How do you get a small helical protein to grip a surface that is greasy at one end and polar at the other? That is the problem posed by our site on a putative colanic acid biosynthesis acetyltransferase from Bacteroides.

Here is the target: MGWKRMLLRAFGAKIASTAVVYATARVFQPWLLIMDDYACLADGVDCYNAAPIHIGRNATVSQRAFLCTAGHNIMDPHHHQIDAPIVIEEQAWVCAEAFVIQGVTVGQGAVCAARAVVIKDVEPWTVVGGNPAKFIKERMLINVSGGGGG

And here is our starting minibinder, 72 residues long: SEELRRIIDLLISAAERTDNEDTVVVLAKALQEVFKRETATQEAVERYARVALRYKGNDEIQFAAGNAFYNV

Here is the predicted structure of the unmutated complex.
Amino acid sequence: MGWKRMLLRAFGAKIASTAVVYATARVFQPWLLIMDDYACLADGVDCYNAAPIHIGRNATVSQRAFLCTAGHNIMDPHHHQIDAPIVIEEQAWVCAEAFVIQGVTVGQGAVCAARAVVIKDVEPWTVVGGNPAKFIKERMLINVSGGGGG
Amino acid sequence: SEELRRIIDLLISAAERTDNEDTVVVLAKALQEVFKRETATQEAVERYARVALRYKGNDEIQFAAGNAFYNV
Repeated sequence: MGWKRMLLRAFGAKIASTAVVYATARVFQPWLLIMDDYACLADGVDCYNAAPIHIGRNATVSQRAFLCTAGHNIMDPHHHQIDAPIVIEEQAWVCAEAFVIQGVTVGQGAVCAARAVVIKDVEPWTVVGGNPAKFIKERMLINVSGGGGG
Repeated sequence: SEELRRIIDLLISAAERTDNEDTVVVLAKALQEVFKRETATQEAVERYARVALRYKGNDEIQFAAGNAFYNV
């Protein structure tokens, strides 16, 4: 479990000691990865990052999700690559096999449902899904004494 | 393939044995290309990482090694 995290850190990733990186997770440029406390990159996650990816505190990127900072302008006849960062904010959850494109912020506590295609920012504490991802509902956590999602 | 895995081992071994930084740059770039085509064993990756880290001040080596590890 810690082997991939140690390798990525050796090559510049800023990964908190409490963060989890599955051995099968792929990171294109480790020096452009930031993972805060309790962040998780689960089994088979692909971080295709030519720009920064930041996984916030307690945020989870679930199995085989794809975070791609690289895009192309379809109006460009040469299809030049566009690179823009991705931010998965605190307590956000990118569910299994979701796809997040360049430049997207998944807001605090937001959920991208399984296999969502997320092409724009997701508002905090909302659930989005589908292709393209659209609002489904507000995210409501079970309230525990003193508890506060963000 | 078995041939690409042997090539990976040979390139890593060459990088382990040399003290010539410019030679390591060339080997690192070759390894970056081979890693795109063949999955290295964890042992090979650990060996290569140790070599690359001897050259922490060399951005070419660090970039080539770090990028190669996308494929592991």

The target presents a hydrophobic helix carrying W3, L7, A10 and F11, a loop of mixed character from R26 to W31, and a strand bearing D46 and Y48. The binder meets these with its third and fourth helices. Every structure and every shift in binding you will see comes from computation, with nothing measured. Each round edits the binder, building on the current lead.

We begin with F69L and V72Y together. F69, on the fourth helix, rests against the target's L7 and F11, while V72, at the binder's tip, grazes W3, K4 and L7. This variant is expected to bind far less tightly than the starting design. No reliable pose emerges, and we cannot divide the blame between the edits.

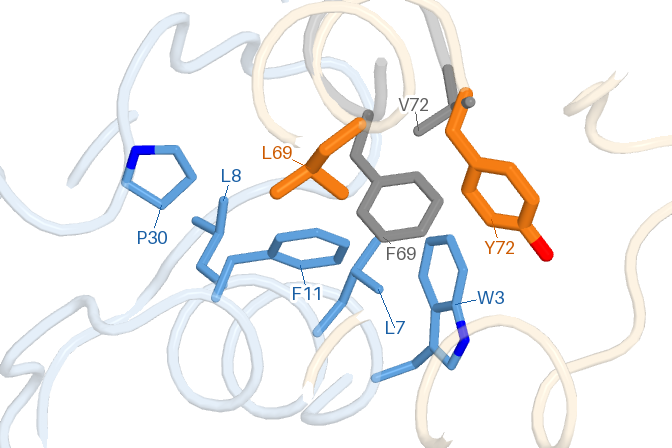
F69L and V72Y near target W3, L7 and F11, with old side chains gray, new ones orange and target residues blue. In every panel, a dashed line is a polar contact in that particular model; the text goes by what most predictions agree on, which may be fewer bonds.

Next is Q62M, on the fourth helix, where the glutamine only brushes the target's F11 and W31. Relative to the current lead, Q62M is predicted to bind better. The methionine settles against F11, and the binder's V72 picks up target W3. A flexible, nonpolar chain plausibly suits that aromatic ring better than an amide does. We carry Q62M forward.

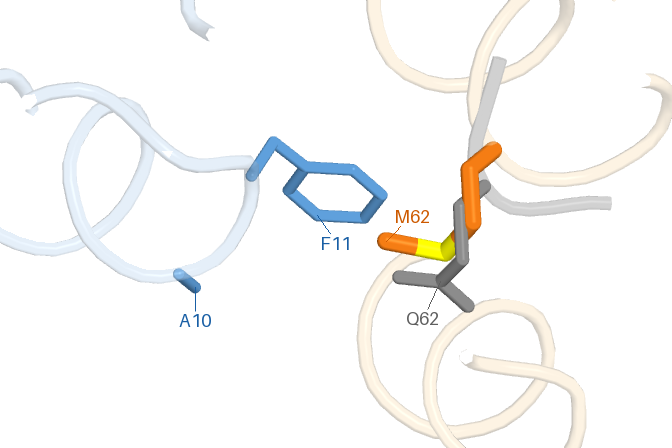
Q62M beside target A10 and F11.

Now Y70F, further along that helix. Y70 lies against the target's R26, V27, F28, D46 and Y48, hydrogen-bonding to D46 and making a backbone hydrogen bond with R26. Versus the current lead, this variant is modelled as a much weaker binder. It has no dependable pose. Only the hydroxyl has gone, which suggests that its bond to D46 matters.

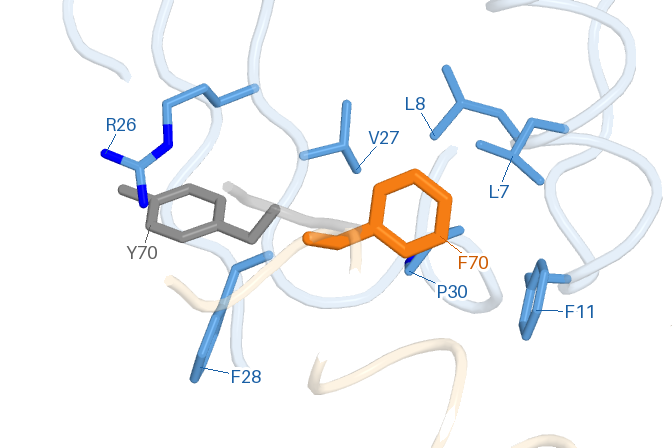
Y70F with target R26, V27 and F28.

F69W enlarges the ring that sits on the target's L7 and F11. The computed result is far weaker binding. The model cannot place the binder with confidence, perhaps because an indole is too bulky for this space.

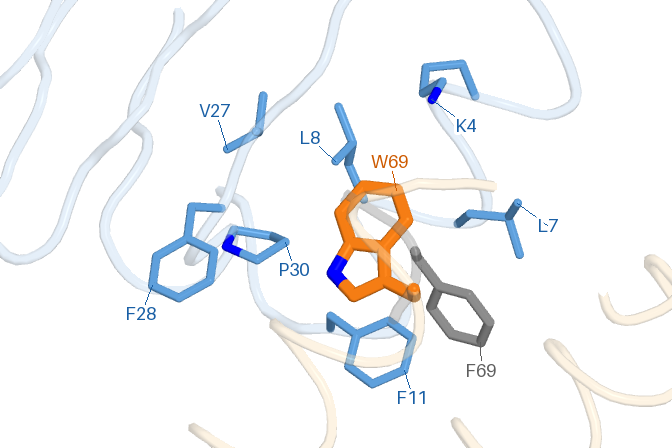
F69W among target L7, F11, V27 and P30.

Round five pairs N67R with V72S. N67, on the fourth helix, touches target F28; V72 now leans on W3 and makes a backbone hydrogen bond with K4. Binding after these edits is predicted to be much weaker. The arginine keeps F28, but the serine holds nothing steadily. Losing the valine's contacts may be the cost, though this round cannot separate the edits.

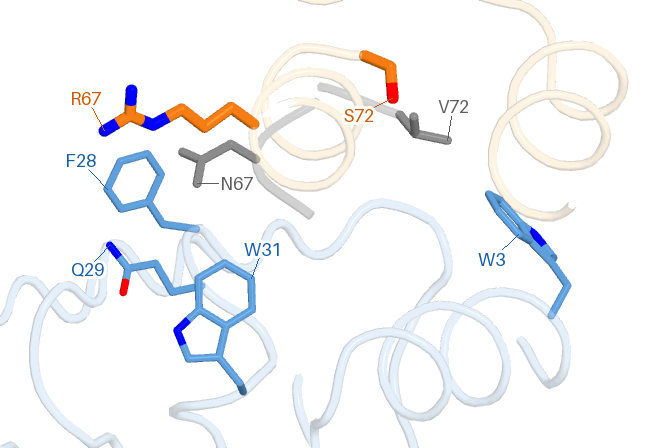
N67R and V72S with target W3, F28 and Q29.

F69Y adds a hydroxyl to the ring lying against target L7 and F11. The binder bearing it is expected to stick far worse than the current lead. No convincing pose is found. A hydroxyl is probably hard to accommodate among these nonpolar neighbours.

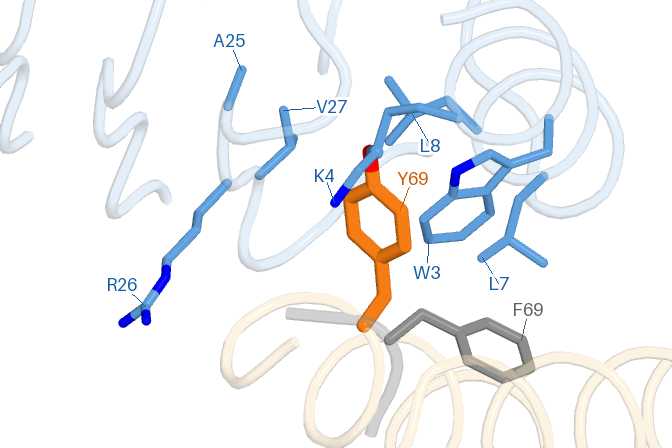
F69Y near target L7, L8 and V27.

Then come E46L and G66A. E46, on the third helix, has no steady partner in the current lead; G66, on the fourth, skims target F11, V27, F28, P30 and W31. By the prediction, the variant should bind about as well as the current lead. The leucine finds no partner either, the alanine nestles against P30 and W31, and binder V72 loses its packing on W3. Gain and loss may cancel, and we keep neither edit.

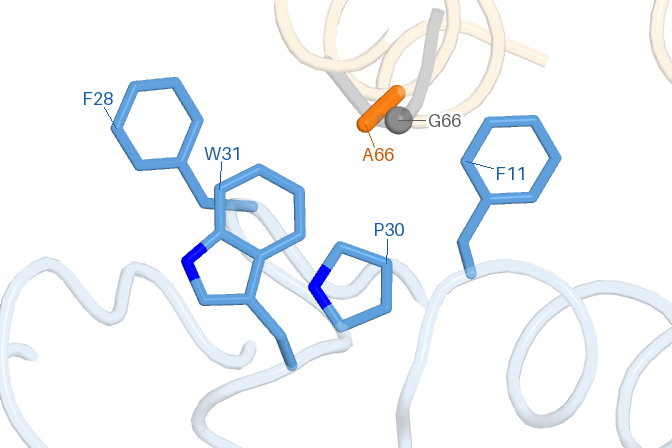
G66A beside target F28, P30 and W31.

N67F puts an aromatic ring where the asparagine touches target F28. Relative to the current lead, it is predicted to bind far worse. We might picture the rings stacking, but no trustworthy pose appears. Perhaps a rigid, wholly nonpolar group fits this part of the loop poorly.

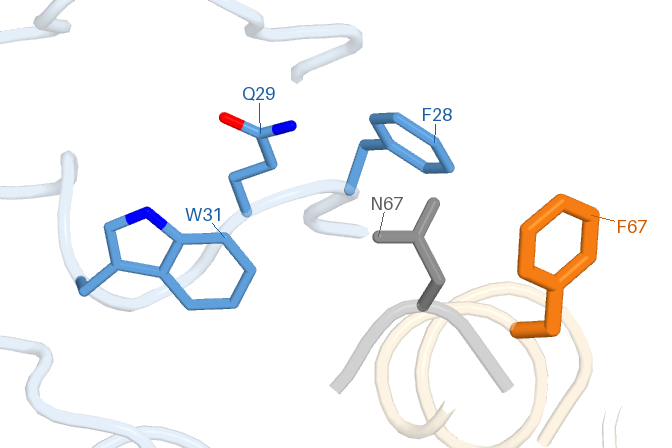
N67F near target F28, Q29 and W31.

Consider F63L, at a fourth-helix position resting on the target's Q29 and W31. Versus the current lead, this is expected to be much the weaker binder. Leucine retains Q29 but loses W31, so the broad ring seems needed to engage the tryptophan.

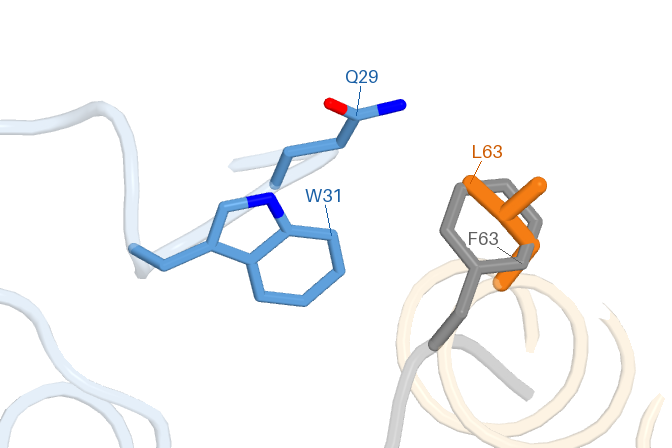
F63L with target Q29 and W31.

On the third helix, Q42Y replaces a glutamine that leans on target W3. Computed binding for this variant is far weaker. There is no reliable pose, and the contacts do not tell us why.

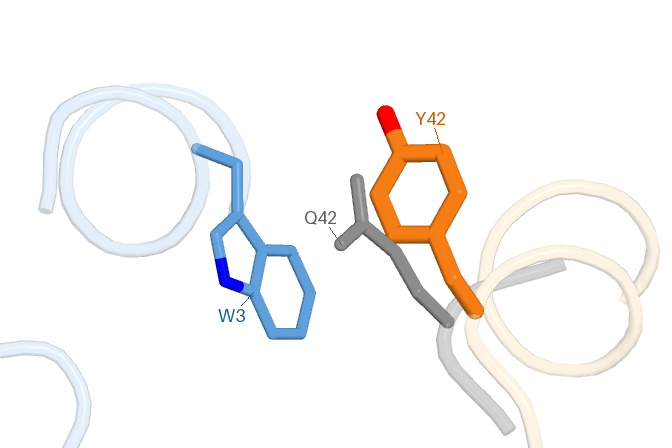
Q42Y beside target W3, with the variant laid onto the earlier design's pose.

Y70A removes the ring that spans the target's R26 to F28, D46 and Y48. Predicted binding afterwards is much weaker. The binder has no assured placement, presumably because a methyl supplies neither the packing nor the bond to D46.

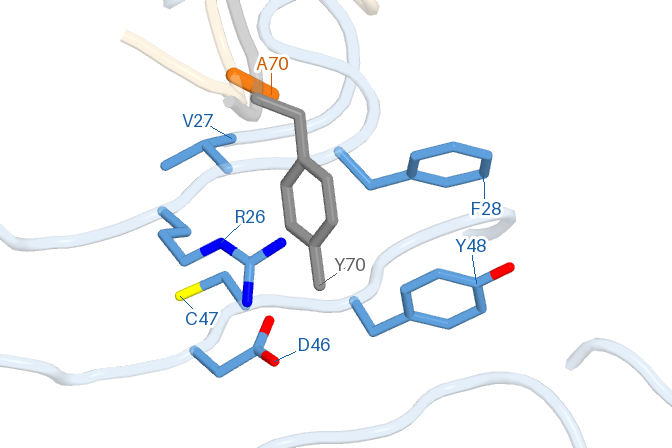
Y70A with target R26, F28, D46 and Y48, the variant overlaid on the earlier pose.

A52D introduces a charge on the third helix, where alanine touches target F11. This binder is expected to stick far worse than the current lead. No credible pose results. Pressing a carboxylate against that ring would likely strip its water with nothing offered in return.

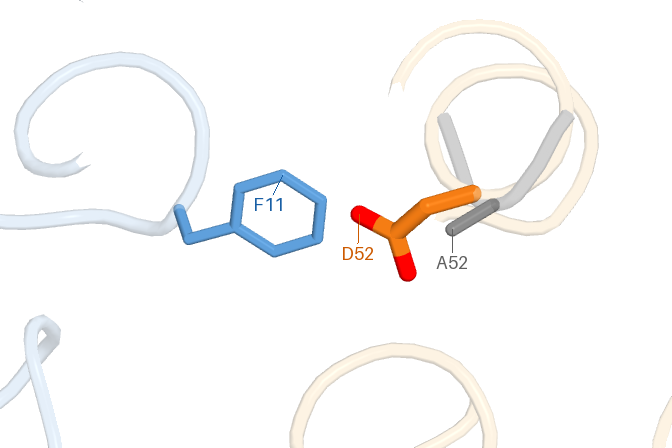
A52D beside target F11, the variant overlaid on the earlier pose.

Now we take F69L alone, replacing the ring on target L7 and F11. As modelled, the variant should bind about as tightly as the current lead. Leucine keeps both partners and adds P30, but the pose shifts. Binder Q42 trades target W3 for M6, V45 gains M6 and F11, and A52 and M62 lose F11. So a smaller nonpolar side chain seems tolerable here. That casts suspicion on V72Y in round one, although that variant also lacked Q62M. The current lead stays.

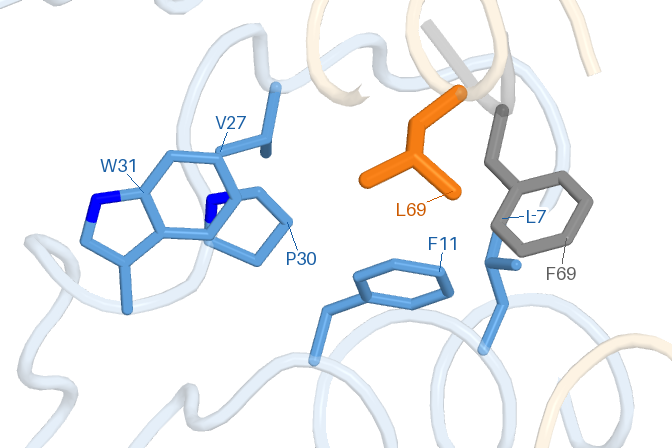
F69L among target L7, F11 and P30.

Y70S offers a short hydroxyl side chain in place of the tyrosine that covers the target's loop and bonds to D46. Relative to the current lead, it is predicted to bind far worse. The pose is again uncertain. Taken with phenylalanine and alanine, this suggests that the site needs both the ring and a hydroxyl held at its far end.

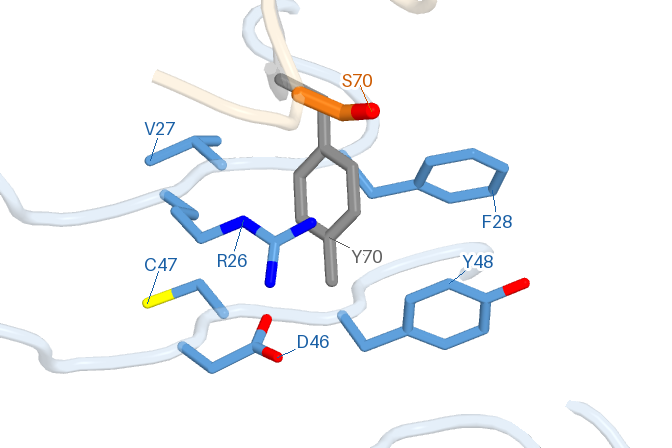
Y70S with target R26, F28, D46 and Y48, the variant overlaid on the earlier pose.

A49Y enlarges a third-helix residue that sits against target F11. Versus the current lead, the variant is modelled as a far weaker binder. The tyrosine does touch F11 and W31, and even hydrogen-bonds to the F11 backbone. But the binder shifts: its Q42 moves from target W3 to L7, V45 leaves W3 and L7 for F11, and E46 also meets F11. The added bulk apparently displaces the helix, costing more than the new contacts repay.

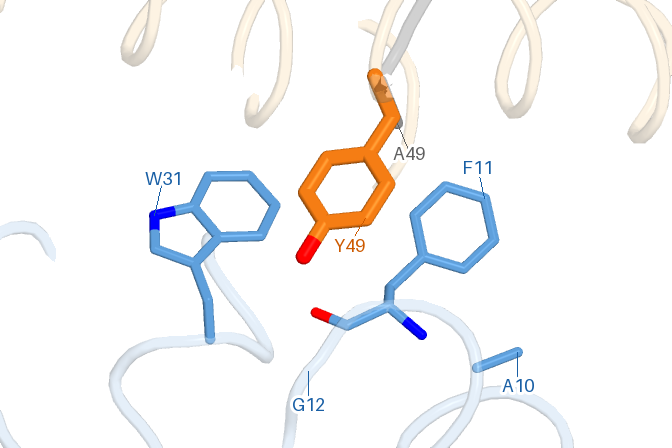
A49Y near target A10, F11 and W31, with the old binder laid onto the new pose.

L53F, a turn further on, replaces a leucine covering the target's A10 and F11. Computed binding is much weaker. The model settles on no firm pose, possibly because the stiffer, larger ring crowds the target's helix.

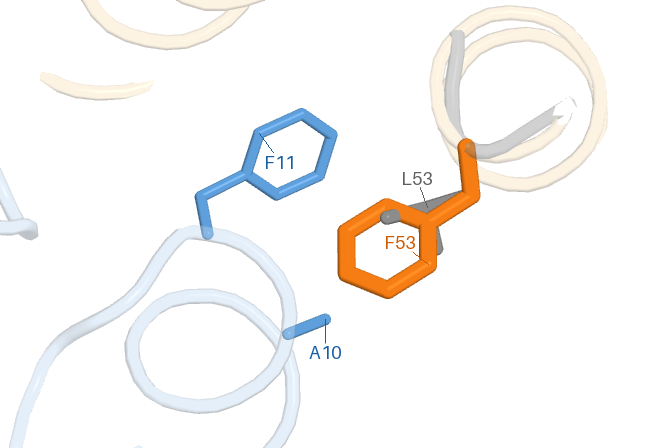
L53F beside target A10 and F11, the variant overlaid on the earlier pose.

Now V45I comes together with N67R. V45, on the third helix, touches target W3 and L7, and N67 touches F28. Binding after these edits is predicted to be stronger. The isoleucine rests on L7, leaving W3, while the arginine lies along F28 and Q29 and hydrogen-bonds to Q29. Its long stem and polar tip plausibly suit this mixed loop. Still, N67R also featured in the V72S variant, predicted to be much weaker, and neither of these edits is tried alone, so the credit belongs to the pair. We keep both.

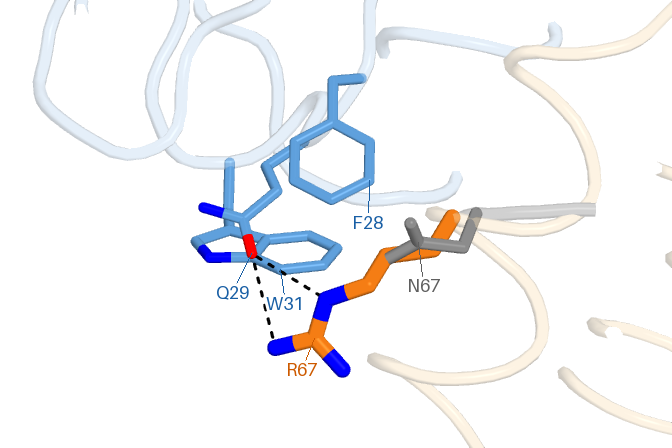
N67R with target F28, Q29 and W31.

That gives us the best design overall, carrying V45I, Q62M and N67R, with a confidently modelled interface and far better predicted binding than the start.

Its sequence is: SEELRRIIDLLISAAERTDNEDTVVVLAKALQEVFKRETATQEAIERYARVALRYKGNDEIMFAAGRAFYNV

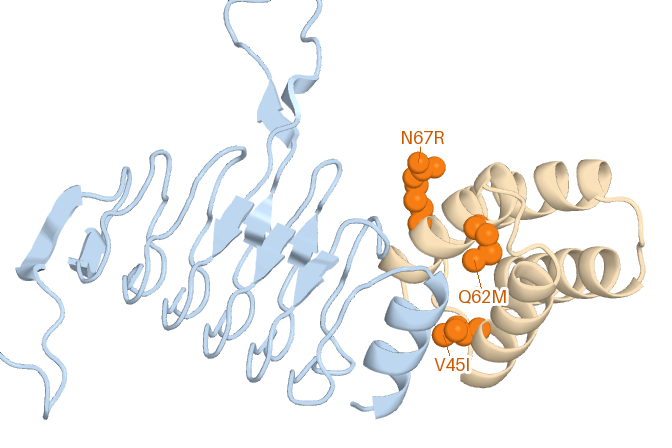
The whole final complex, with the target pale blue, the binder pale orange and side chains that differ from the start as orange spheres.

So what does this target want? The predictions favor a close, nonpolar fit around its F11, supplied by the binder's A49, A52, L53, M62, A65 and F69, with I45 and F69 covering the target's L7. Keep binder positions 49 and 52 small, 53 a leucine, and 62 flexible and nonpolar. At 69 they favor phenylalanine or leucine over tryptophan or tyrosine.

Along the target's loop and strand, they favor tyrosine at binder position 70, with its ring on the loop and its hydroxyl reaching D46, and phenylalanine at 63 against W31. Arginine at 67, paired with isoleucine at 45, is favored too, and the binder's N71 adds a hydrogen bond to target R26 in the final model. Valine is the cautious choice at 72, since both variants replacing it are predicted to bind much more weakly, though each carries another edit.

And they warn against putting charge beside the target's F11, trimming the binder's Y70 or F63, or introducing aromatic rings at binder positions 42, 49, 53 and 67.